# Designing a minibinder against a cupin domain protein

The target was a cupin domain-containing protein from Chloroflexota.

Target sequence: MSGHKYDKYFVKEPLGKEGFFPRIIANGSRDFDGAGFSFRLHYITEPGILVKEPHAHDFEQFYFFFNGDLSKYREFHAEVEFSLGEEGEMHLITTPTAVHVPAGMIHGPMNFKRIDEPIIFIDTLLSAQYATR

Starting binder: NYEGKELTASTAEELYEEAMDLAEEEAAENGEEEPDAEELYDYFRDLIEEFYEASGGDADAKRLLKILNRVDIEDMSLKEVIYYLEDLVSDFDI

Predicted starting complex, target first:
């Protein structure tokens, strides 16, 4: 019958099964009643490549790269290579960073080149889901 | 033929779609309206394994296979398995 009136707005334990990294996922289509927002939070614990193929989406994305240790929130003990544009302009991320990826902007590869201490990588998108076919 | 190829977002999506098609064909042959969750999972894992072998040992396919071989889906519904696999595939498309 009932829970709290607003329980449906709380997505509890959005941990899912294992992915390439420990992660938290919520999608607007599945978790937020179709709202135009989704996110993935990854704990990056070792080097690796994400986004091997440069590509673009028809929605806005915002990426965040932060230290995984709350006591060291101003530090970043990692190197991430991330490319933007058709030119493949590579940027080396070595500090806490937020990146705006506008709709239509080609982005990738993203290479977690060196991970001396775990970092948090968050991908947010202004879409209820990834546009897939 | 996948020799020398890398597991890309488009290939991962194609293999997932093929796994779904196979599972749906099996369900139809058995007179069932929905695919079996375990069969869908197994078809996808088998297709990734075939890609891994044909590619000459692609590193991302190997990593994905390790995950697929380790995760226990026995307590998951078909819907949960579909969401999980879609999330794995979309990891290539961030």
């Amino acid at each position: 019958m009932s829970g709290h009136k607003y329980d449906k707005y709380f997505v509890k334990e959005p941990l899912g099964k294992e992915g390439f990294f420990p992660r938290i996922i919520a999608n607007g289509s599945r978790d937020f009643d179709g709202a135009g927002f989704s996110f993935r939070l990854h704990y990056i614990t070792e080097p690796g490549i994400l986004v091997k193929e440069p590509h673009a989406h028809d929605f806005e994305q915002f990426y965040f790269f932060f230290n995984g240790d709350l006591s060291k929130y101003r530090e970043f003990h990692a190197e991430v290579e991330f490319s933007l544009g058709e030119e493949g302009e590579m940027h080396l991320i070595t500090t806490p960073t937020a990146v705006h990826v506008p709709a239509g902007m080609i982005h990738g590869p993203m290479n977690f080149k060196r991970i001396d201490e775990p970092i948090i990588f968050i991908d947010t998108l202004l879409s209820a889901q990834y546009a897939t076919r | 033929n996948y020799e020398g190829k890398e597991l890309t977002a488009s290939t991962a999506e194609e293999l997932y779609e093929e796994a779904m098609d196979l599972a749906e064909e099996e369900a139809a042959e058995n007179g069932e309206e929905e695919p079996d969750a375990e069969e869908l999972y197994d078809y996808f894992r088998d297709l990734i394994e075939e890609f891994y072998e044909a590619s000459g040992g692609d590193a991302d396919a190997k990593r994905l296979l390790k995950i697929l071989n380790r995760v226990d889906i026995e307590d998951m519904s078909l819907k949960e398995v579909i969401y999980y696999l879609e999330d794995l595939v979309s990891d290539f498309d961030i």

All structures and effects on binding described here were computed, and none was tested by experiment.

## The binder's helices and C-terminal tail

The first design made R63E + I94M in the starting binder, which served as the template. Binder R63 had rested on target F20 and hydrogen-bonded to its backbone, while the terminal I94 had nestled against target L50, V51, Y63 and D123. The design ranked far worse and was dropped. It could not be placed reliably on the target, so neither change could be singled out.

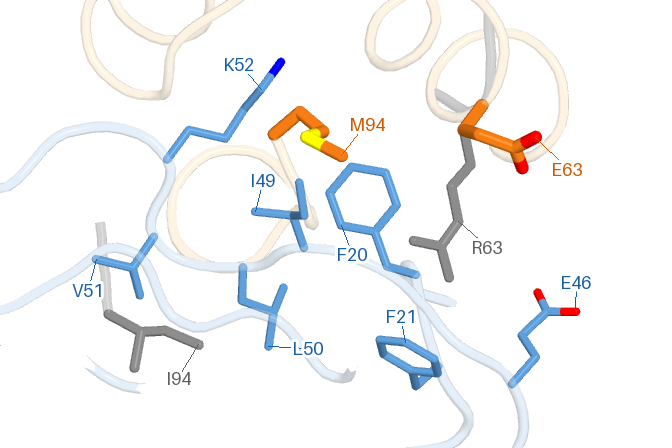
I94M and R63E laid onto the template's pose near target F20, L50 and V51, with old side chains gray, new ones orange and target residues blue. These views use one predicted model apiece and draw its polar contacts as dashes; the text follows the consensus of the predictions, so the two can differ.

Next came A9I + D75K + D91Y. Binder A9 had grazed target E53, while D75 had formed a salt bridge with target K17, and D91 with target R23 and R40. The combination was predicted to be harmful. Its binding geometry was uncertain, but removing acids that faced basic residues was a plausible cost.

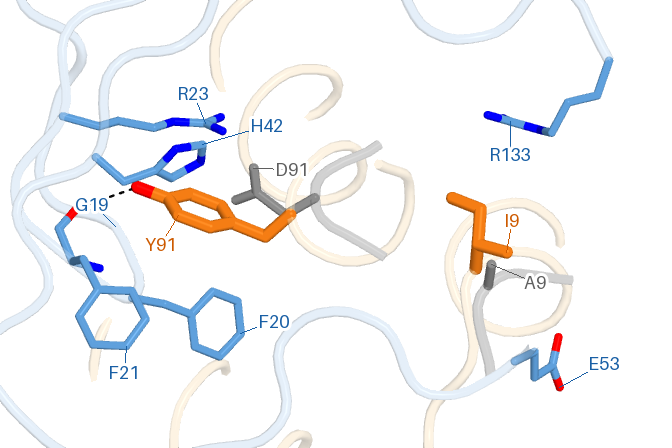
D91Y and A9I with target F20, R23 and E53.

T8E + D72K + Y83F altered binder residues that had touched target E53, K17 and R30, respectively. This design ranked far worse, and the template stayed as it was. No dependable model of the complex emerged to explain why.

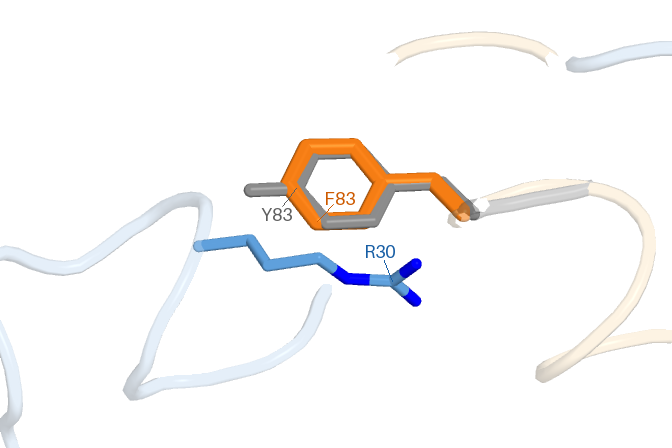
Y83F laid onto the template's pose beside target R30.

## Around target K17, E53 and R133

In T11I + Y84H + E86R, only binder Y84 had made steady contact, lying against target K17 and E18 and hydrogen-bonding to the latter's backbone. The design ranked better and became the template. H84 kept only the K17 contact, but R86 reached target R133, as did binder E17 and M20. Removing an acid may have let helices 1 and 4 settle differently around R133, though no change was tested alone.

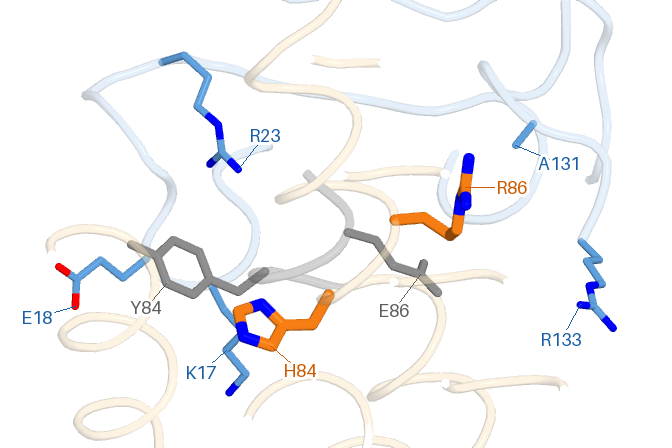
Y84H and E86R with target K17, E18 and R133.

R70N + Y83N replaced a binder arginine paired with target E18 and a tyrosine resting on target R30. The pair was predicted to destabilize the complex. N83 still met R30, but the short, neutral N70 hardly reached E18, so the lost salt bridge probably contributed.

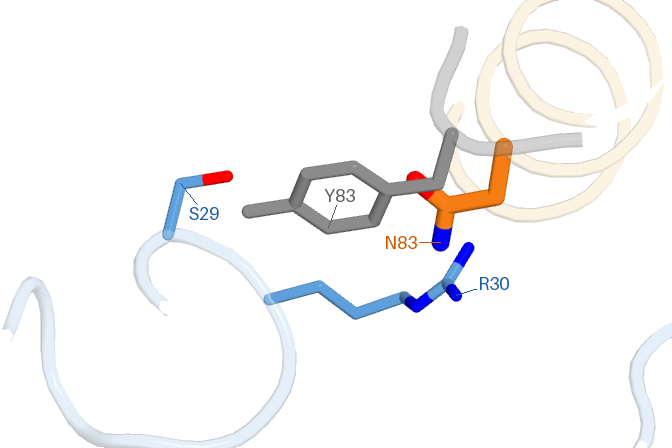
Y83N with target S29 and R30.

A9G removed a methyl group in binder helix 1 that had no lasting target contact. Predicted to be helpful, it was carried forward. G9 only brushed target E53, but neighboring binder S10 gained a backbone hydrogen bond to that glutamate. Glycine's flexibility may have allowed the adjustment.

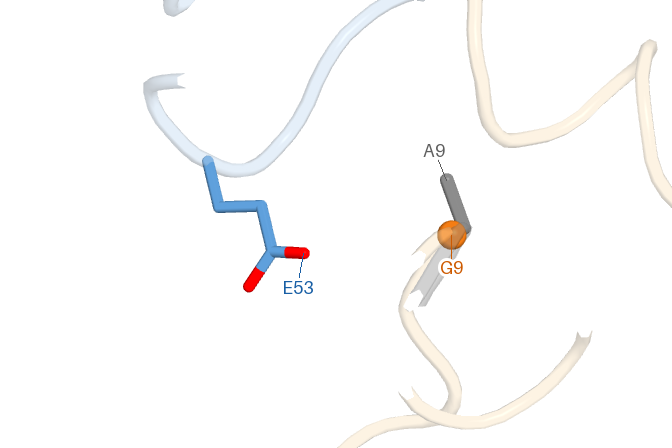
A9G with target E53.

## The target's histidines and basic surface

L47A + D93N changed binder L47, which had no steady target contact, and D93, whose backbone had bonded to target H57. The result ranked better, and both changes entered the template. The N93 backbone bonded to target H55 as well as H57. A neutral amide may have seated the tail better, although an internal effect of A47 could not be excluded.

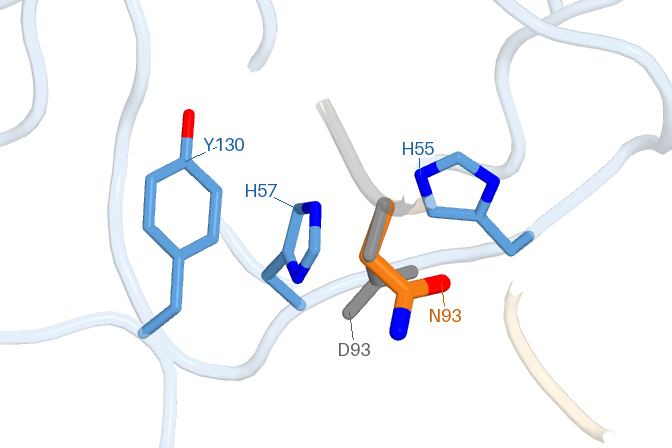
D93N with target H55, H57 and Y130.

Before M76Y + D91L, binder M76 had touched target K17, and D91 had bridged target R23 and R40 while contacting F20 and F21. The changes were predicted to be very harmful. Y76 still touched K17, but L91 retained only packing against F20. Leucine cannot pair with arginine, so the missing salt bridges were the likeliest cause.

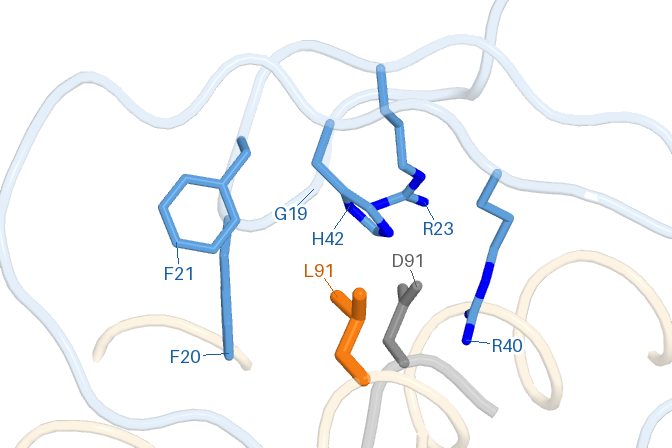
D91L with target F20, F21, R23 and R40.

E13D + H84V shortened a binder glutamate outside the interface and replaced the histidine lying on target K17. This design ranked far below the template. V84 made no steady contact, and binder V71 also lost K17. Valine, short and poorly suited to helices, may have loosened this region.

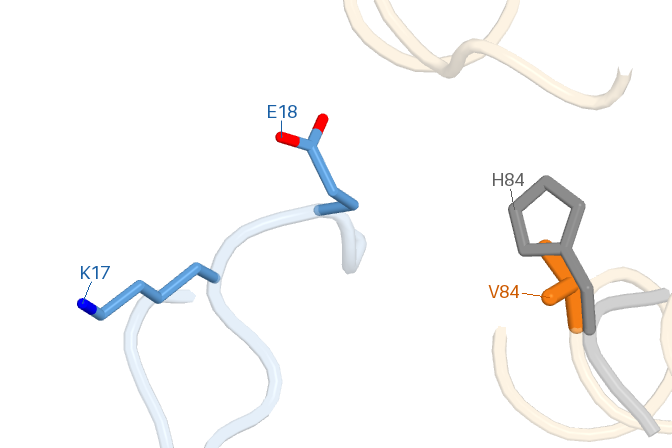
H84V with target K17 and E18.

## The binder's scaffold and the patch on target F20

E18R + I48V changed residues in binder helices 1 and 2, neither in regular contact with the target. The pair was predicted to stabilize the complex and joined the template. The new residues also stayed off the target, so contacts did not explain the gain.

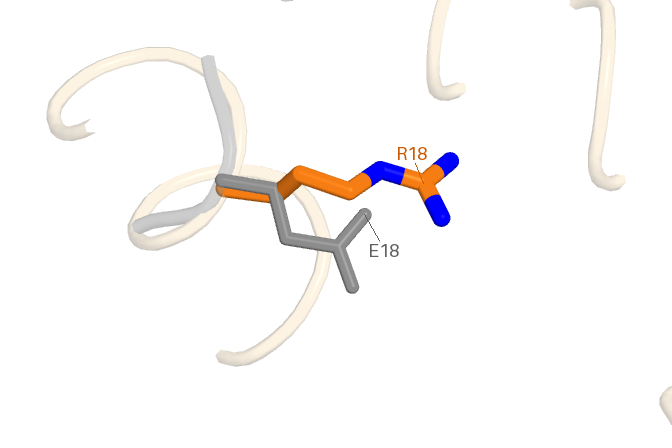
Binder E18R, with no target residue close enough to be drawn.

D60S + L64E altered two binder residues that had flanked target F20, with D60 also forming a salt bridge to target K52. The design ranked worse. S60 kept F20 but lost the bridge, and E64 scarcely met the ring. A carboxylate was probably a poorer partner than leucine for this nonpolar surface.

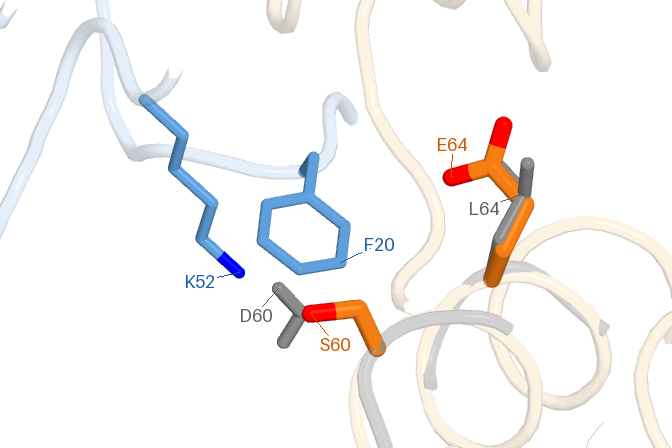
D60S and L64E with target F20 and K52.

## Along binder helix 4

In H84D + S90L, the binder's histidine had touched target K17, while its serine had hydrogen-bonded to target R40 and rested against Y130. Strong destabilization of the complex was predicted. D84 touched K17 without forming a salt bridge, and L90 kept only Y130. Losing the small hydroxyl side chain beside R40 likely mattered.

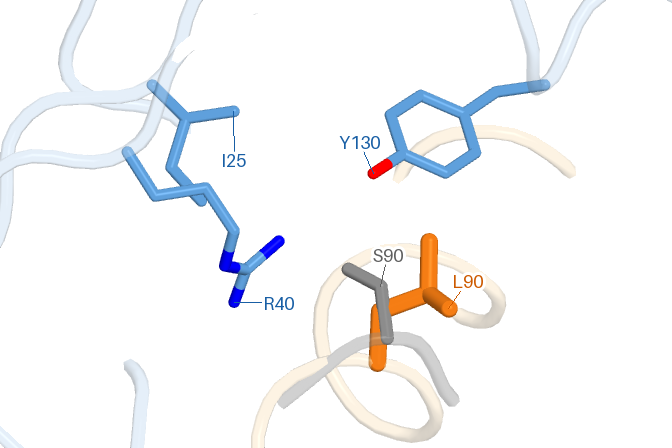
S90L with target I25, R40 and Y130.

H84W + R86G enlarged the binder ring on target K17 and removed an arginine that had engaged target Q129, A131 and R133. It ranked far worse. W84 kept K17 and added a hydrogen bond to the backbone of target E18, but G86 held none of the arginine's contacts. That loss, perhaps with glycine weakening the helix, appeared to outweigh the new bond.

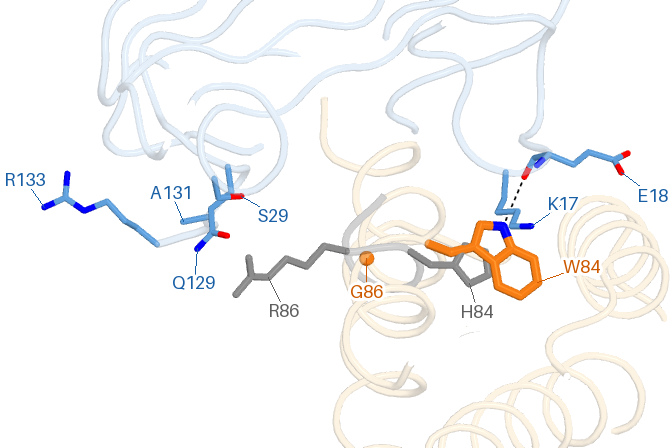
R86G and H84W with target K17, E18, Q129, A131 and R133.

R63Q + D91N neutralized two binder residues that had bonded to the backbone of target F20, with D91 also bridging target R23 and R40. The pair was predicted to be very harmful. Both amides still touched F20, but those hydrogen bonds and salt bridges disappeared. Since asparagine nearly matches aspartate in shape, this suggested a need for charge at position 91, though Q63 may have shared the blame.

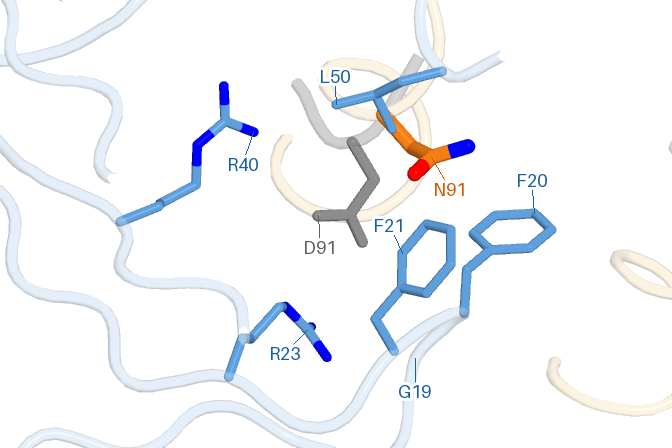
D91N with target F20, R23 and R40.

Y83I + H84K replaced adjacent binder rings. Y83 had lain across target S29 and R30 and bonded to the S29 backbone, while H84 had touched target K17. The design ranked far worse. I83 kept only R30, and K84 paired with target E18 as binder R70 lost its own bridge there. The new salt bridge may therefore have merely displaced an old one.

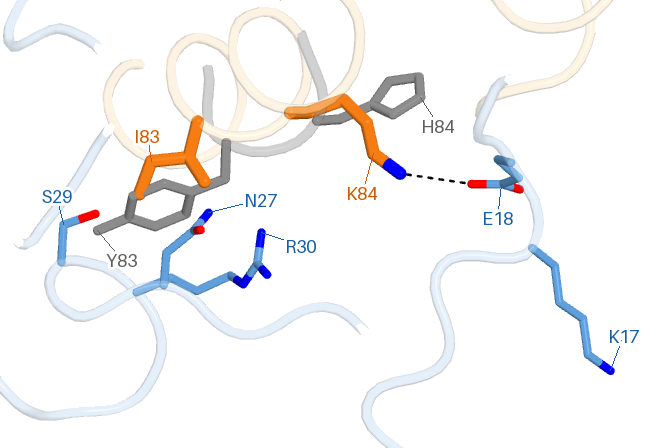
Y83I and H84K with target K17, E18, S29 and R30.

Y83L changed only that tyrosine on target S29 and R30. It was predicted to destabilize the complex. L83 retained R30 but lost both the packing and the hydrogen bond at S29, suggesting that hydrophobic bulk could not replace tyrosine's reach and hydroxyl.

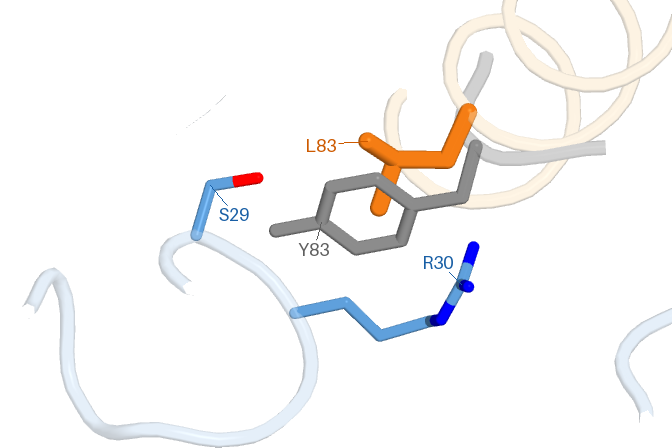
Y83L with target S29 and R30.

F92M + N93S replaced a binder ring resting on target F20 and the asparagine bonded to target H55 and H57. The design ranked worse. M92 still met F20, and S93 bonded to both histidines through its backbone. The loss of ring-to-ring packing or of the side-chain bond to H55 may have been responsible.

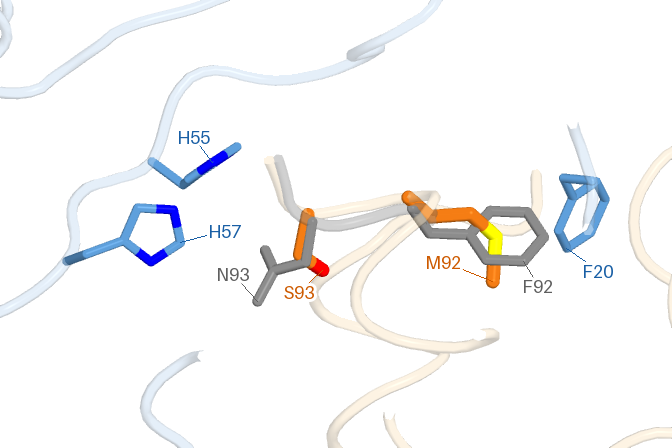
N93S and F92M with target F20, H55 and H57.

## The whole interface

The best design carried A9G + T11I + E18R + L47A + I48V + Y84H + E86R + D93N. It ranked far better than the starting binder, and its interface was predicted with confidence.

Final binder: NYEGKELTGSIAEELYERAMDLAEEEAAENGEEEPDAEELYDYFRDAVEEFYEASGGDADAKRLLKILNRVDIEDMSLKEVIYHLRDLVSDFNI

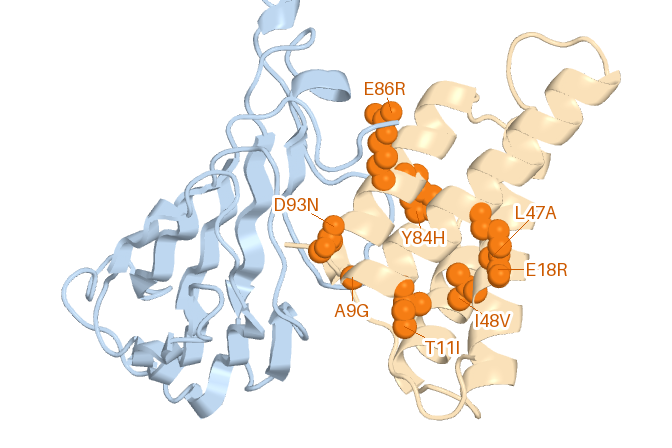
The final complex, with the target pale blue, the binder pale orange and side chains that differ from the start as orange spheres.

The predictions favored a binder whose helix 4 answered the target's arginines with acids and a small polar residue: D91 for target R23 and R40, D87 for target R30, and S90 for target R40. They also favored tyrosine at binder position 83, histidine at 84 against target K17, and arginine at 86 reaching toward target R133, which helix 1 met with acidic side chains. Binder R63, L64, I67 and F92 enclosed target F20, while N93 and I94 fitted the tail against the target's histidines and nearby hydrophobic residues.

The predictions argued against removing the charge at binder position 91, the tyrosine at 83 or the side chain at 86, and against placing bulk at 90 or an acid at 64. Of these warnings, only the one for position 83 rested on an isolated change; the rest were inferred from combinations.